# Fitting a nanobody to the AlpA surface

The chemical problem at this site was one of mixed character. The target, the putative DNA-binding transcriptional regulator AlpA from Paraburkholderia, presented hydrophobic side chains close to charged ones and to exposed backbone. A binder had to cover the oily patches while supplying partners for the polar groups it took away from water.

Target sequence: MDGYAKALEKRNRTINLDSDERLRIIDVLQVLKVSKSTFFDGIKSGRYPAADGRDGRMPFWRTSTIKPYARNAGGEQ

Starting nanobody (VHH): QVQLVESGGGSVQAGGSLRLSCAASGSGLRLISMGWYRQAPGKQRELVAAINRDGSTKYADFVKGRFTISRDNAKNTVYLQMNSLKPEDTAVYYCKAMYIPDSGDPVGYSYWGQGTQVTVSS

Here is the predicted structure of the unmutated complex.
């Protein structure tokens, strides 16, 4: 939690879901507006997507993978 | 590892139908989700539909009830029935499967097929 909170504090950026980039978990949590535990539970259940790949040991999700899950940040789904 | 084999693509006139299949093979894997993405030239790959082991589904908004995803867990196979096809559905369609190993990587792995072409002519 502390490392996650610290990463949020350092990474205050706008994420363009229409750009083709690799998101780190902190970006994904920001976009989906969920906790890390909620995200991991969702991956296990299939509600959220598994990582697309890894840069070394760092998992990433492409913006196109995350976009359908963030379509309506105002409450849909 | 997991191998995904897509089939059922091809050419069809607008208003027509196609059924895509994707069979996953690999010993000892329990796939948590399978689905379909598509990519037209010059565009990002985008979700079409996904289905979990429990049968729950997710569809992109552009599907608008025209496509139905289904899954046969015994065969590790996912199907996409595509009805009322439009020229804008023309794309390479990719099967995707998601796996979480028992030994506990919480973010899991994604596997992709090689893609199958769907062409819809007016």
């Amino acid at each position: 939690m502390d490392g996650y909170a610290k990463a949020l504090e350092k990474r205050n950026r706008t994420i363009n879901l229409d750009s083709d980039e690799r998101l780190r978990i902190i970006d994904v949590l920001q976009v989906l507006k969920v906790s890390k535990s909620t995200f991991f539970d969702g991956i296990k259940s299939g509600r959220y997507p598994a990582a697309d790949g890894r840069d070394g040991r760092m998992p990433f999700w492409r913006t196109s993978t995350i976009k359908p899950y963030a379509r309506n940040a105002g409450g849909e789904q | 590892q997991v191998q995904l084999v897509e089939s059922g693509g091809g050419s069809v006139q607008a208003g027509g139908s196609l059924r895509l299949s994707c069979a996953a093979s690999g010993s000892g894997l329990r796939l948590i989700s399978m689905g379909w993405y598509r990519q037209a030239p010059g565009k990002q790959r985008e979700l079409v539909a996904a289905i979990n082991r429990d049968g729950s589904t997710k569809y992109a908004d552009f599907v608008k009830g025209r496509f139905t995803i289904s899954r046969d867990n015994a065969k590790n196979t996912v199907y996409l029935q595509m009805n009322s096809l439009k020229p804008e559905d023309t794309a390479v369609y990719y099967c995707k499967a998601m796996y979480i190993p028992d030994s506990g990587d919480p973010v899991g792995y994604s596997y992709w097929g090689q893609g199958t072409q769907v062409t819809v002519s007016s």

Residues are numbered sequentially along each chain, not by an antibody scheme. All structures and outcomes here were computed, and none was checked by experiment. Each step made substitutions in the incumbent, the best design so far, and was judged against it.

## Step 1: Asp105Trp and Gly108Glu

Where Asp105Trp and Gly108Glu were made in CDR3, predicted affinity fell sharply. Asp105 had formed a salt bridge with target Arg54, and the Gly108 backbone had hydrogen-bonded to the same arginine. The variant could not be placed reliably on the target. Lost charge pairing or crowding may have been responsible, and the starting design stayed.

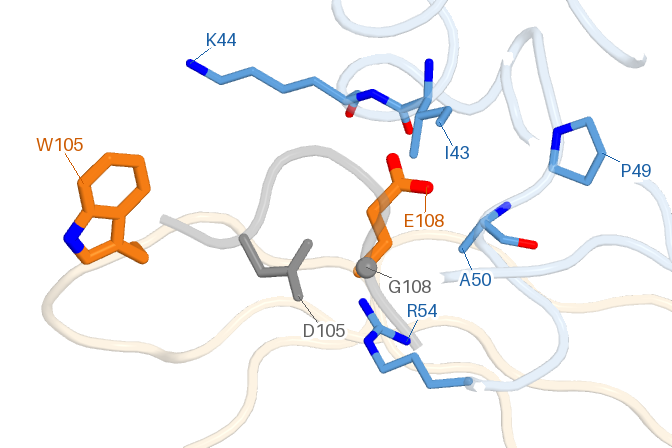
Asp105Trp and Gly108Glu overlaid on the earlier pose near target Ile43, Ala50 and Arg54, with old side chains gray, new ones orange and target residues blue. Dashes in these pictures mark polar contacts in a single prediction; some don't hold up in repeat predictions, and the text doesn't count them.

## Step 2: Lys96Leu

The call for Lys96Leu in CDR3 was that predicted binding stayed about flat. The lysine's salt bridge to target Asp52 disappeared, and leucine made no lasting contact. New hydrogen bonds from framework Gln44 and Arg45, to the target's Leu17 backbone and Thr65 respectively, may have compensated. Leucine was not adopted.

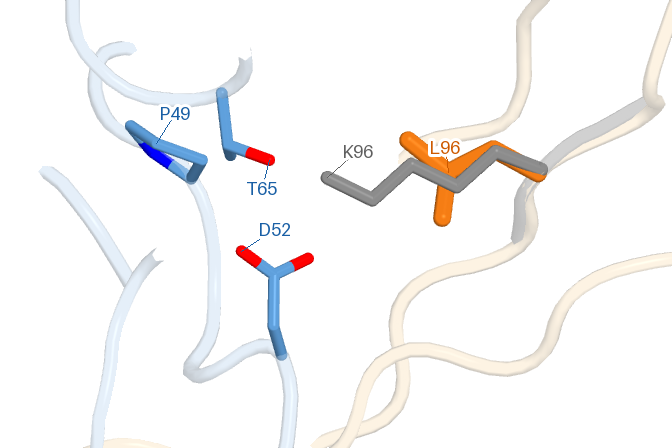
Lys96Leu with target Pro49, Asp52 and Thr65.

## Step 3: Ile100Phe and Ser110Asn

Following Ile100Phe and Ser110Asn in CDR3, the modelled complex showed essentially unchanged binding. Phenylalanine lay against target Ile43 and Lys44, as isoleucine had. Asn110 kept serine's hold on the backbone at target Ala50 and Ala51 in slightly altered form and hydrogen-bonded to Asp52, which lost its salt bridge to binder Lys96. Neither substitution was kept.

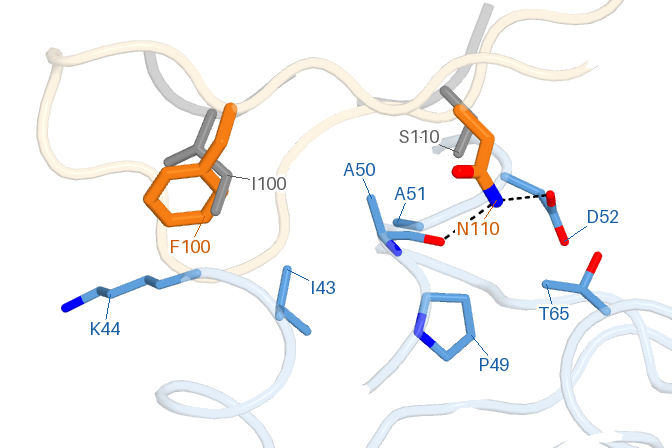
Ser110Asn and Ile100Phe with target Ile43, Lys44, Ala50, Ala51 and Asp52.

## Step 4: Ser110Trp

Where Ser110Trp was made, predicted affinity dropped steeply. Serine had hydrogen-bonded to the backbone of target Ala50 and Ala51, whereas tryptophan gave no dependable binding arrangement and was discarded. A position this close to the target's main chain apparently had room for asparagine but not an indole.

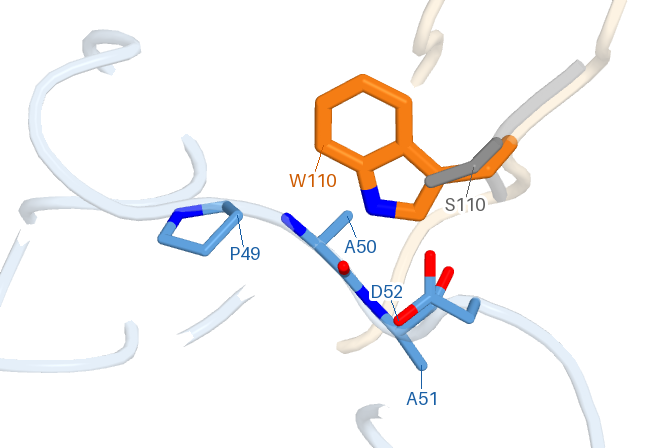
Ser110Trp with target Pro49, Ala50, Ala51 and Asp52.

## Step 5: Ile100Phe

For Ile100Phe alone, the prediction was weaker binding. The ring still touched target Ile43 and Lys44, but CDR2 Asn52 lost its hydrogen bond to the target's Gly46 backbone, perhaps because the extra bulk shifted the binder. This suggested that Ser110Asn had offset a cost in step 3. Isoleucine stayed.

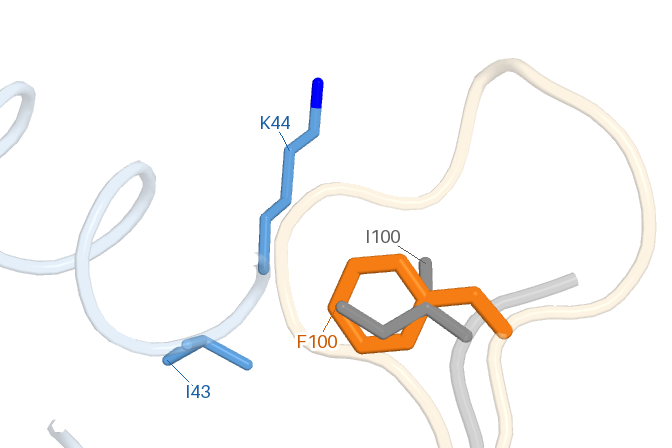
Ile100Phe with target Ile43 and Lys44.

## Step 6: Met98Asn and Val107Tyr

Following Met98Asn and Val107Tyr in CDR3, the modelled complex showed improved binding. Methionine had rested on target Pro49 and Ala50; asparagine touched Ala50 and hydrogen-bonded to its backbone. Tyr107 gave up valine's packing on target Ile43 and Ala51 but kept Phe40, Pro59, Trp61 and the main-chain bond to Ala51.

Binder Asn52 also switched its hydrogen bond from target Gly46 to Ser45. An amide beside backbone and a ring among rings both made chemical sense, though credit could not be divided. The pair entered the incumbent.

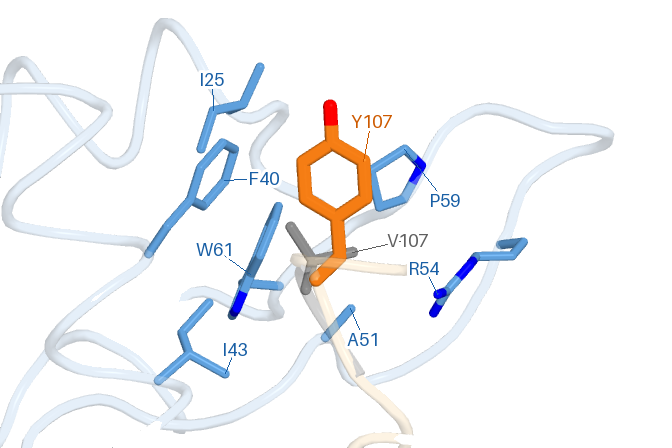
Val107Tyr with target Phe40, Ile43, Ala51, Pro59 and Trp61.

## Step 7: Pro106Tyr

Where Pro106Tyr was made in CDR3, predicted affinity was roughly preserved. Both residues leaned on target Phe40, and the larger ring found no new partner. Proline was retained.

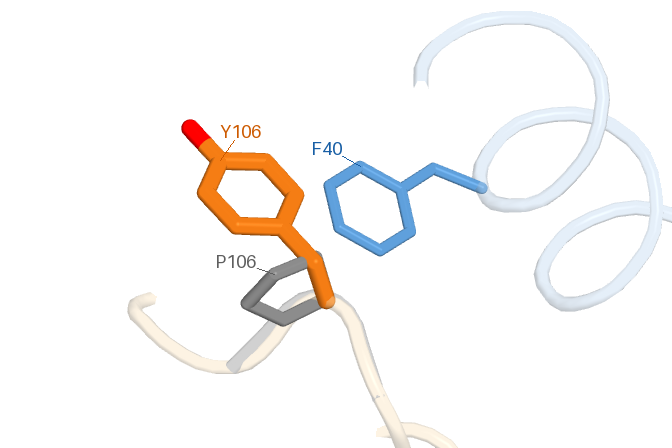
Pro106Tyr with target Phe40.

## Step 8: Ile100Phe and Tyr107Arg

The call for Ile100Phe with Tyr107Arg was a large fall in predicted binding. No credible pose emerged to preserve the contacts of Ile100 with target Ile43 and Lys44, or of Tyr107 with Phe40, Pro59 and Trp61. Phenylalanine had already been costly, and arginine plausibly added harm by bringing positive charge to a hydrophobic patch near target Arg54. Both were dropped.

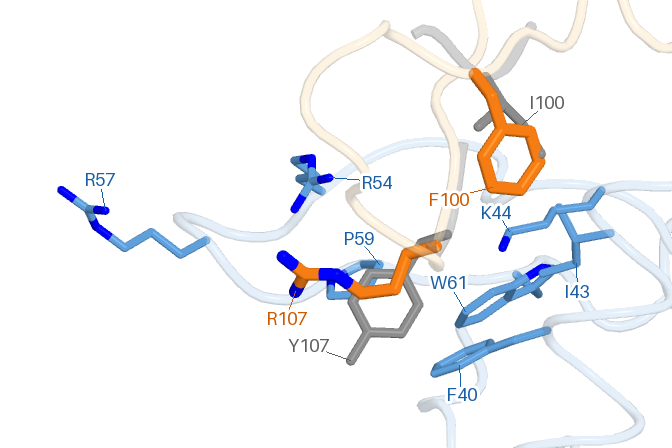
Tyr107Arg and Ile100Phe with target Phe40, Ile43, Lys44, Arg54 and Trp61.

## Step 9: Lys96Phe

Following Lys96Phe, the complex showed stronger predicted binding. Phenylalanine gave up the salt bridge to target Asp52 and made no persistent contact itself. Instead, framework Arg45 paired with Asp52 and hydrogen-bonded to target Ser64, while framework Tyr37 settled against target Thr65.

The benefit therefore seemed indirect. Leucine had also removed the charge without a gain, so the ring's shape may have helped arrange its neighbours. Phe96 joined the incumbent.

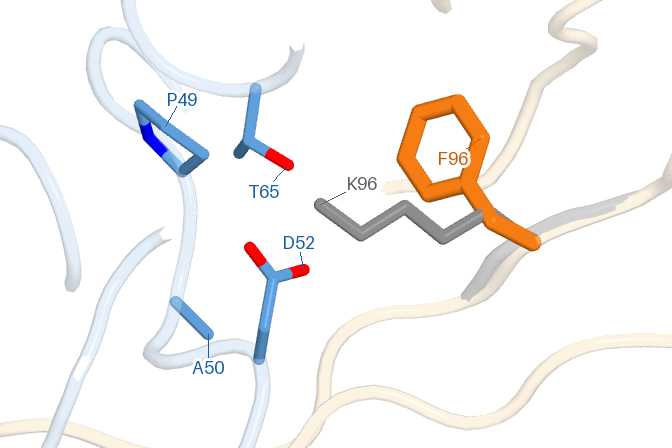
Lys96Phe with target Pro49, Asp52 and Thr65.

## Step 10: Leu29Phe and Ile32Thr

Where Leu29Phe and Ile32Thr were made in CDR1, predicted affinity climbed. Neither residue at position 29 engaged the target consistently. Ile32 had by now only grazed the target from Ile43 to Gly46, whereas threonine sat against Lys44. A smaller, polar side chain may have suited this helix end, but neither substitution was tested alone. Both were carried forward.

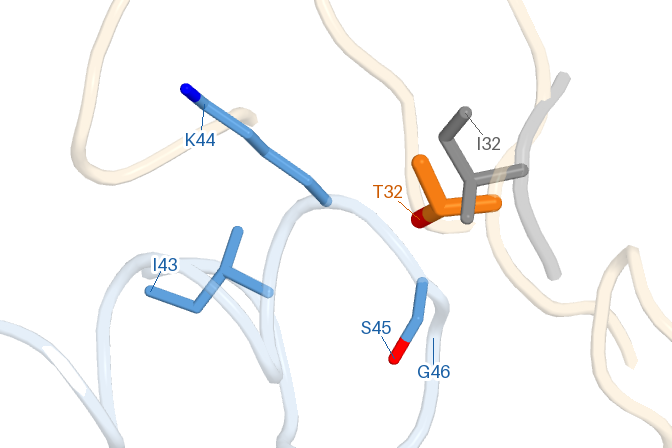
Ile32Thr with target Ile43, Lys44, Ser45 and Gly46.

## Step 11: Asn98Ile and Tyr107Val

For Asn98Ile with Tyr107Val, predicted binding was far down. Isoleucine touched target Ala50 as asparagine had, and valine regained its packing on Ile43 and Ala51. However, binder Tyr37 and Ser110 lost hydrogen bonds to the backbone of target Thr65 and Ala50, respectively. Wider hydrophobic contact did not ensure a better fit, and the incumbent stood.

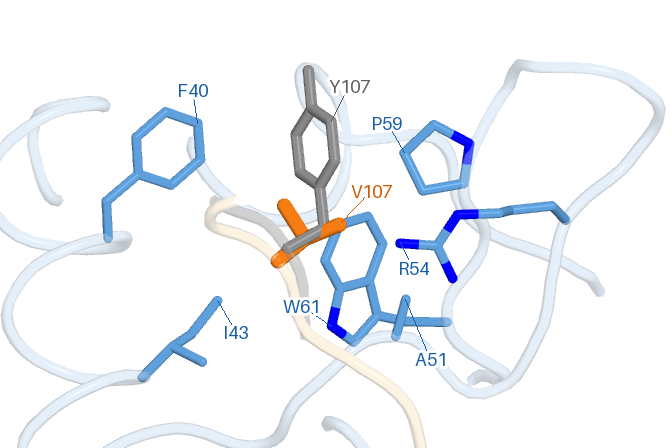
Tyr107Val with target Phe40, Ile43, Ala51, Pro59 and Trp61.

## Step 12: Thr32Val and Tyr107Met

Following Thr32Val and Tyr107Met, the modelled complex showed severely impaired binding. Valine, similar to threonine in shape but lacking its hydroxyl, only brushed target Lys44 and its neighbours. Methionine kept tyrosine's partners and also reached target Ile25. The contacts alone did not account for so large a loss, and the pair was rejected.

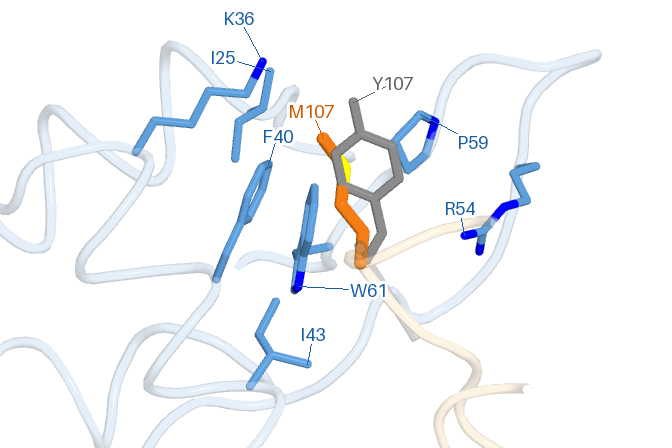
Tyr107Met with target Ile25, Phe40, Pro59 and Trp61.

## Step 13: Ser33Asp

Where Ser33Asp was made in CDR1, predicted affinity slipped. Serine had scarcely reached target Gly46, while aspartate pressed against it. A carboxylate partly shielded from water without a positive partner could explain the cost, as could simple bulk. Serine stayed.

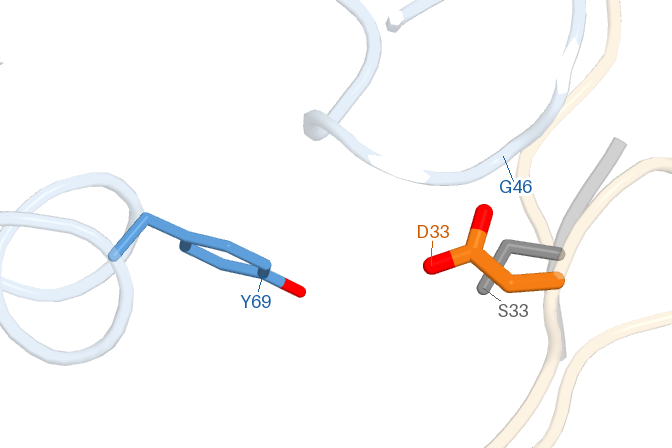
Ser33Asp with target Gly46 and Tyr69.

## Step 14: Ser33Tyr

The call for Ser33Tyr was much weaker predicted binding. Unlike serine, tyrosine hydrogen-bonded to the target's Gly46 backbone and packed against Gly46 and Arg47. Yet framework Arg45 lost its hydrogen bonds to target Ser64 and Thr65, as though the ring had levered the binder aside. It was not kept.

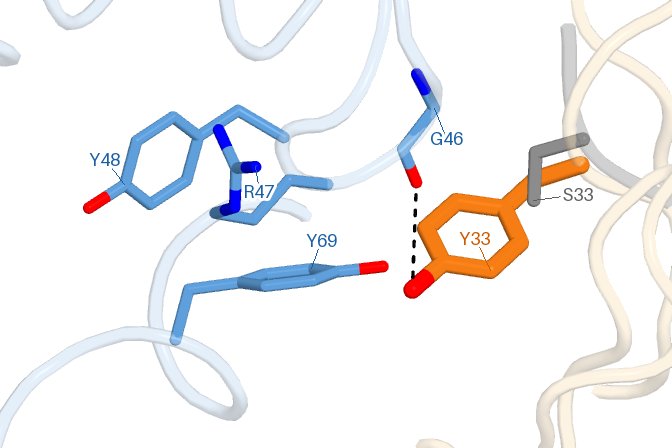
Ser33Tyr with target Gly46, Arg47, Tyr48 and Tyr69.

## Step 15: Lys58Tyr

Following Lys58Tyr in CDR2, the complex showed reduced predicted binding. Lysine had lain along target Pro68 and Tyr69 and hydrogen-bonded to the Pro68 backbone. Tyrosine merely skimmed Pro68 and Asn72, probably unable to imitate a flexible chain with a donor at its tip. Lysine remained.

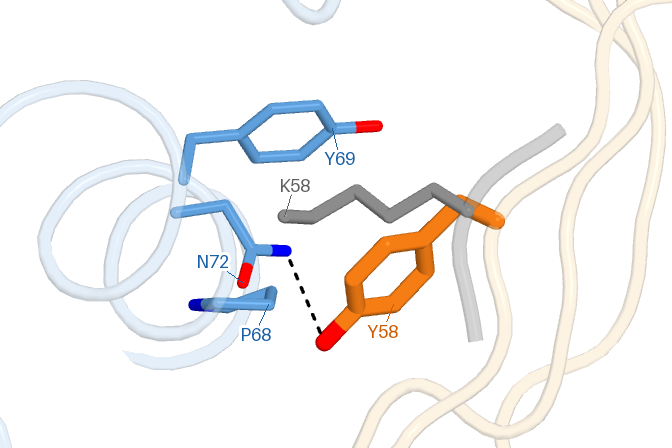
Lys58Tyr with target Pro68, Tyr69 and Asn72.

## Step 16: Tyr107Met

Where Tyr107Met was made alone, predicted affinity declined. Methionine again added target Ile25 to Phe40, Pro59 and Trp61, but a rigid aromatic ring seemed to suit these cyclic side chains better. Because the loss was smaller than in step 12, Thr32Val had probably contributed there. Tyrosine was retained.

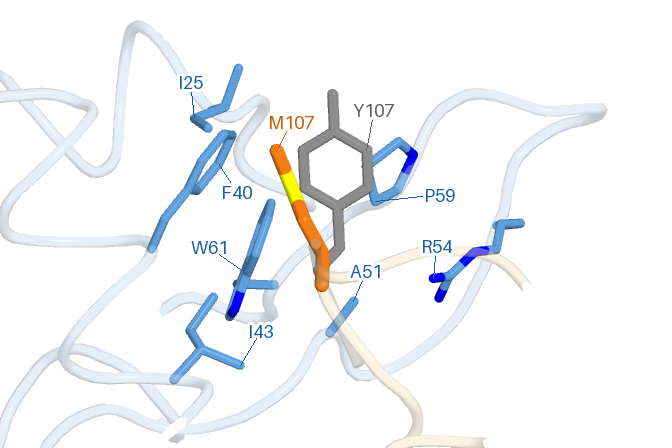
Tyr107Met with target Ile25, Phe40, Ala51, Pro59 and Trp61.

## Step 17: Ser33His

For Ser33His, predicted binding was down. Histidine turned serine's glancing contact with target Gly46 into packing and a hydrogen bond to its backbone, yet did not displace the incumbent. Acidic, aromatic and imidazole replacements had all fared worse, which pointed to limited room.

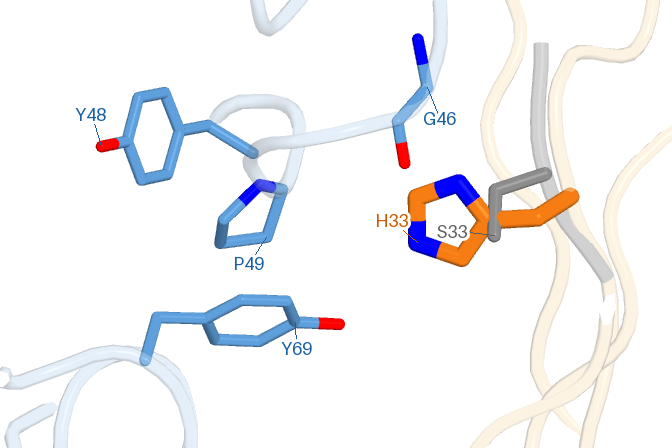
Ser33His with target Gly46, Tyr48, Pro49 and Tyr69.

## Step 18: Thr32Asn and Tyr109Asp

Following Thr32Asn and the CDR3 substitution Tyr109Asp, predicted binding was greatly impaired. Thr32 had rested on target Lys44 and Tyr109 on Arg54, but the variant had no trustworthy pose. Aspartate might have seemed a natural partner for arginine, although it removed a broad packing surface. Blame could not be apportioned, and neither was kept.

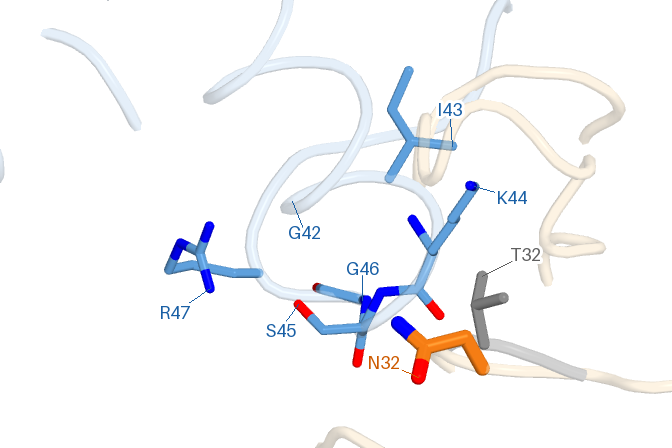
Thr32Asn overlaid on the earlier pose beside target Ile43, Lys44, Ser45 and Gly46.

## Step 19: Asn52Arg and Gly108Pro

Where Asn52Arg and Gly108Pro were made, predicted affinity plunged. Arginine lost asparagine's hydrogen bond to the target's Gly46 backbone and lay against like-charged Arg47. Proline lost glycine's bond to target Arg54, touched Ile43 and took over the main-chain bond to Ala51 from Tyr107.

Binder Tyr107 also left target Trp61, and Pro106 left Phe40, suggesting that CDR3 had slid out of register. A new hydrogen bond from binder Trp112 to target Asp52 was no rescue, and both substitutions were discarded.

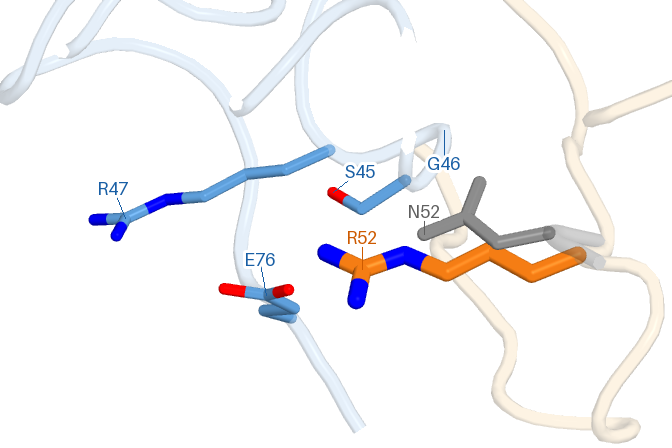
Asn52Arg with target Ser45, Gly46 and Arg47.

## The resulting design

The best design came from step 10 and carried Leu29Phe, Ile32Thr, Lys96Phe, Met98Asn and Val107Tyr. It was predicted to bind far better than the start, with a confidently modelled interface.

Its sequence: QVQLVESGGGSVQAGGSLRLSCAASGSGFRLTSMGWYRQAPGKQRELVAAINRDGSTKYADFVKGRFTISRDNAKNTVYLQMNSLKPEDTAVYYCFANYIPDSGDPYGYSYWGQGTQVTVSS

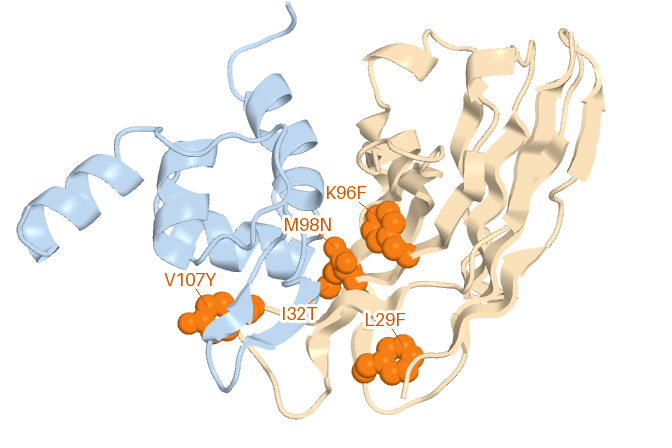
The whole final complex, with the target pale blue, the binder pale orange and side chains that differ from the start as orange spheres.

## What this target wanted from a binder

The predictions favored a CDR3 that combined aromatic packing with backbone hydrogen bonds. Tyr107 covered target Phe40, Pro59 and Trp61, while small, polar Ser110 held the Ala50 and Ala51 backbone, with Asn98 beside Ala50. Acidic Asp105, flexible Gly108 and aromatic Tyr109 surrounded target Arg54, although these were only ever changed alongside other positions.

Around the target's Lys44 and Gly46, the predictions favored modest side chains: Thr32, Ser33, Asn52 and Ile100. Long, flexible Lys58 suited target Pro68 and Tyr69. Phenylalanine at binder position 96 was preferred, apparently because it let framework Arg45 and Tyr37 engage target Asp52, Ser64 and Thr65.

The changes to avoid were added bulk at binder positions 33 and 100, tryptophan at 110, tyrosine at 58 and methionine at 107. Paired changes also cast doubt on arginine at 52 or 107 and on replacing Gly108. A new local contact often came with weaker predicted binding, so each needed judging against what the rest of the interface gave up.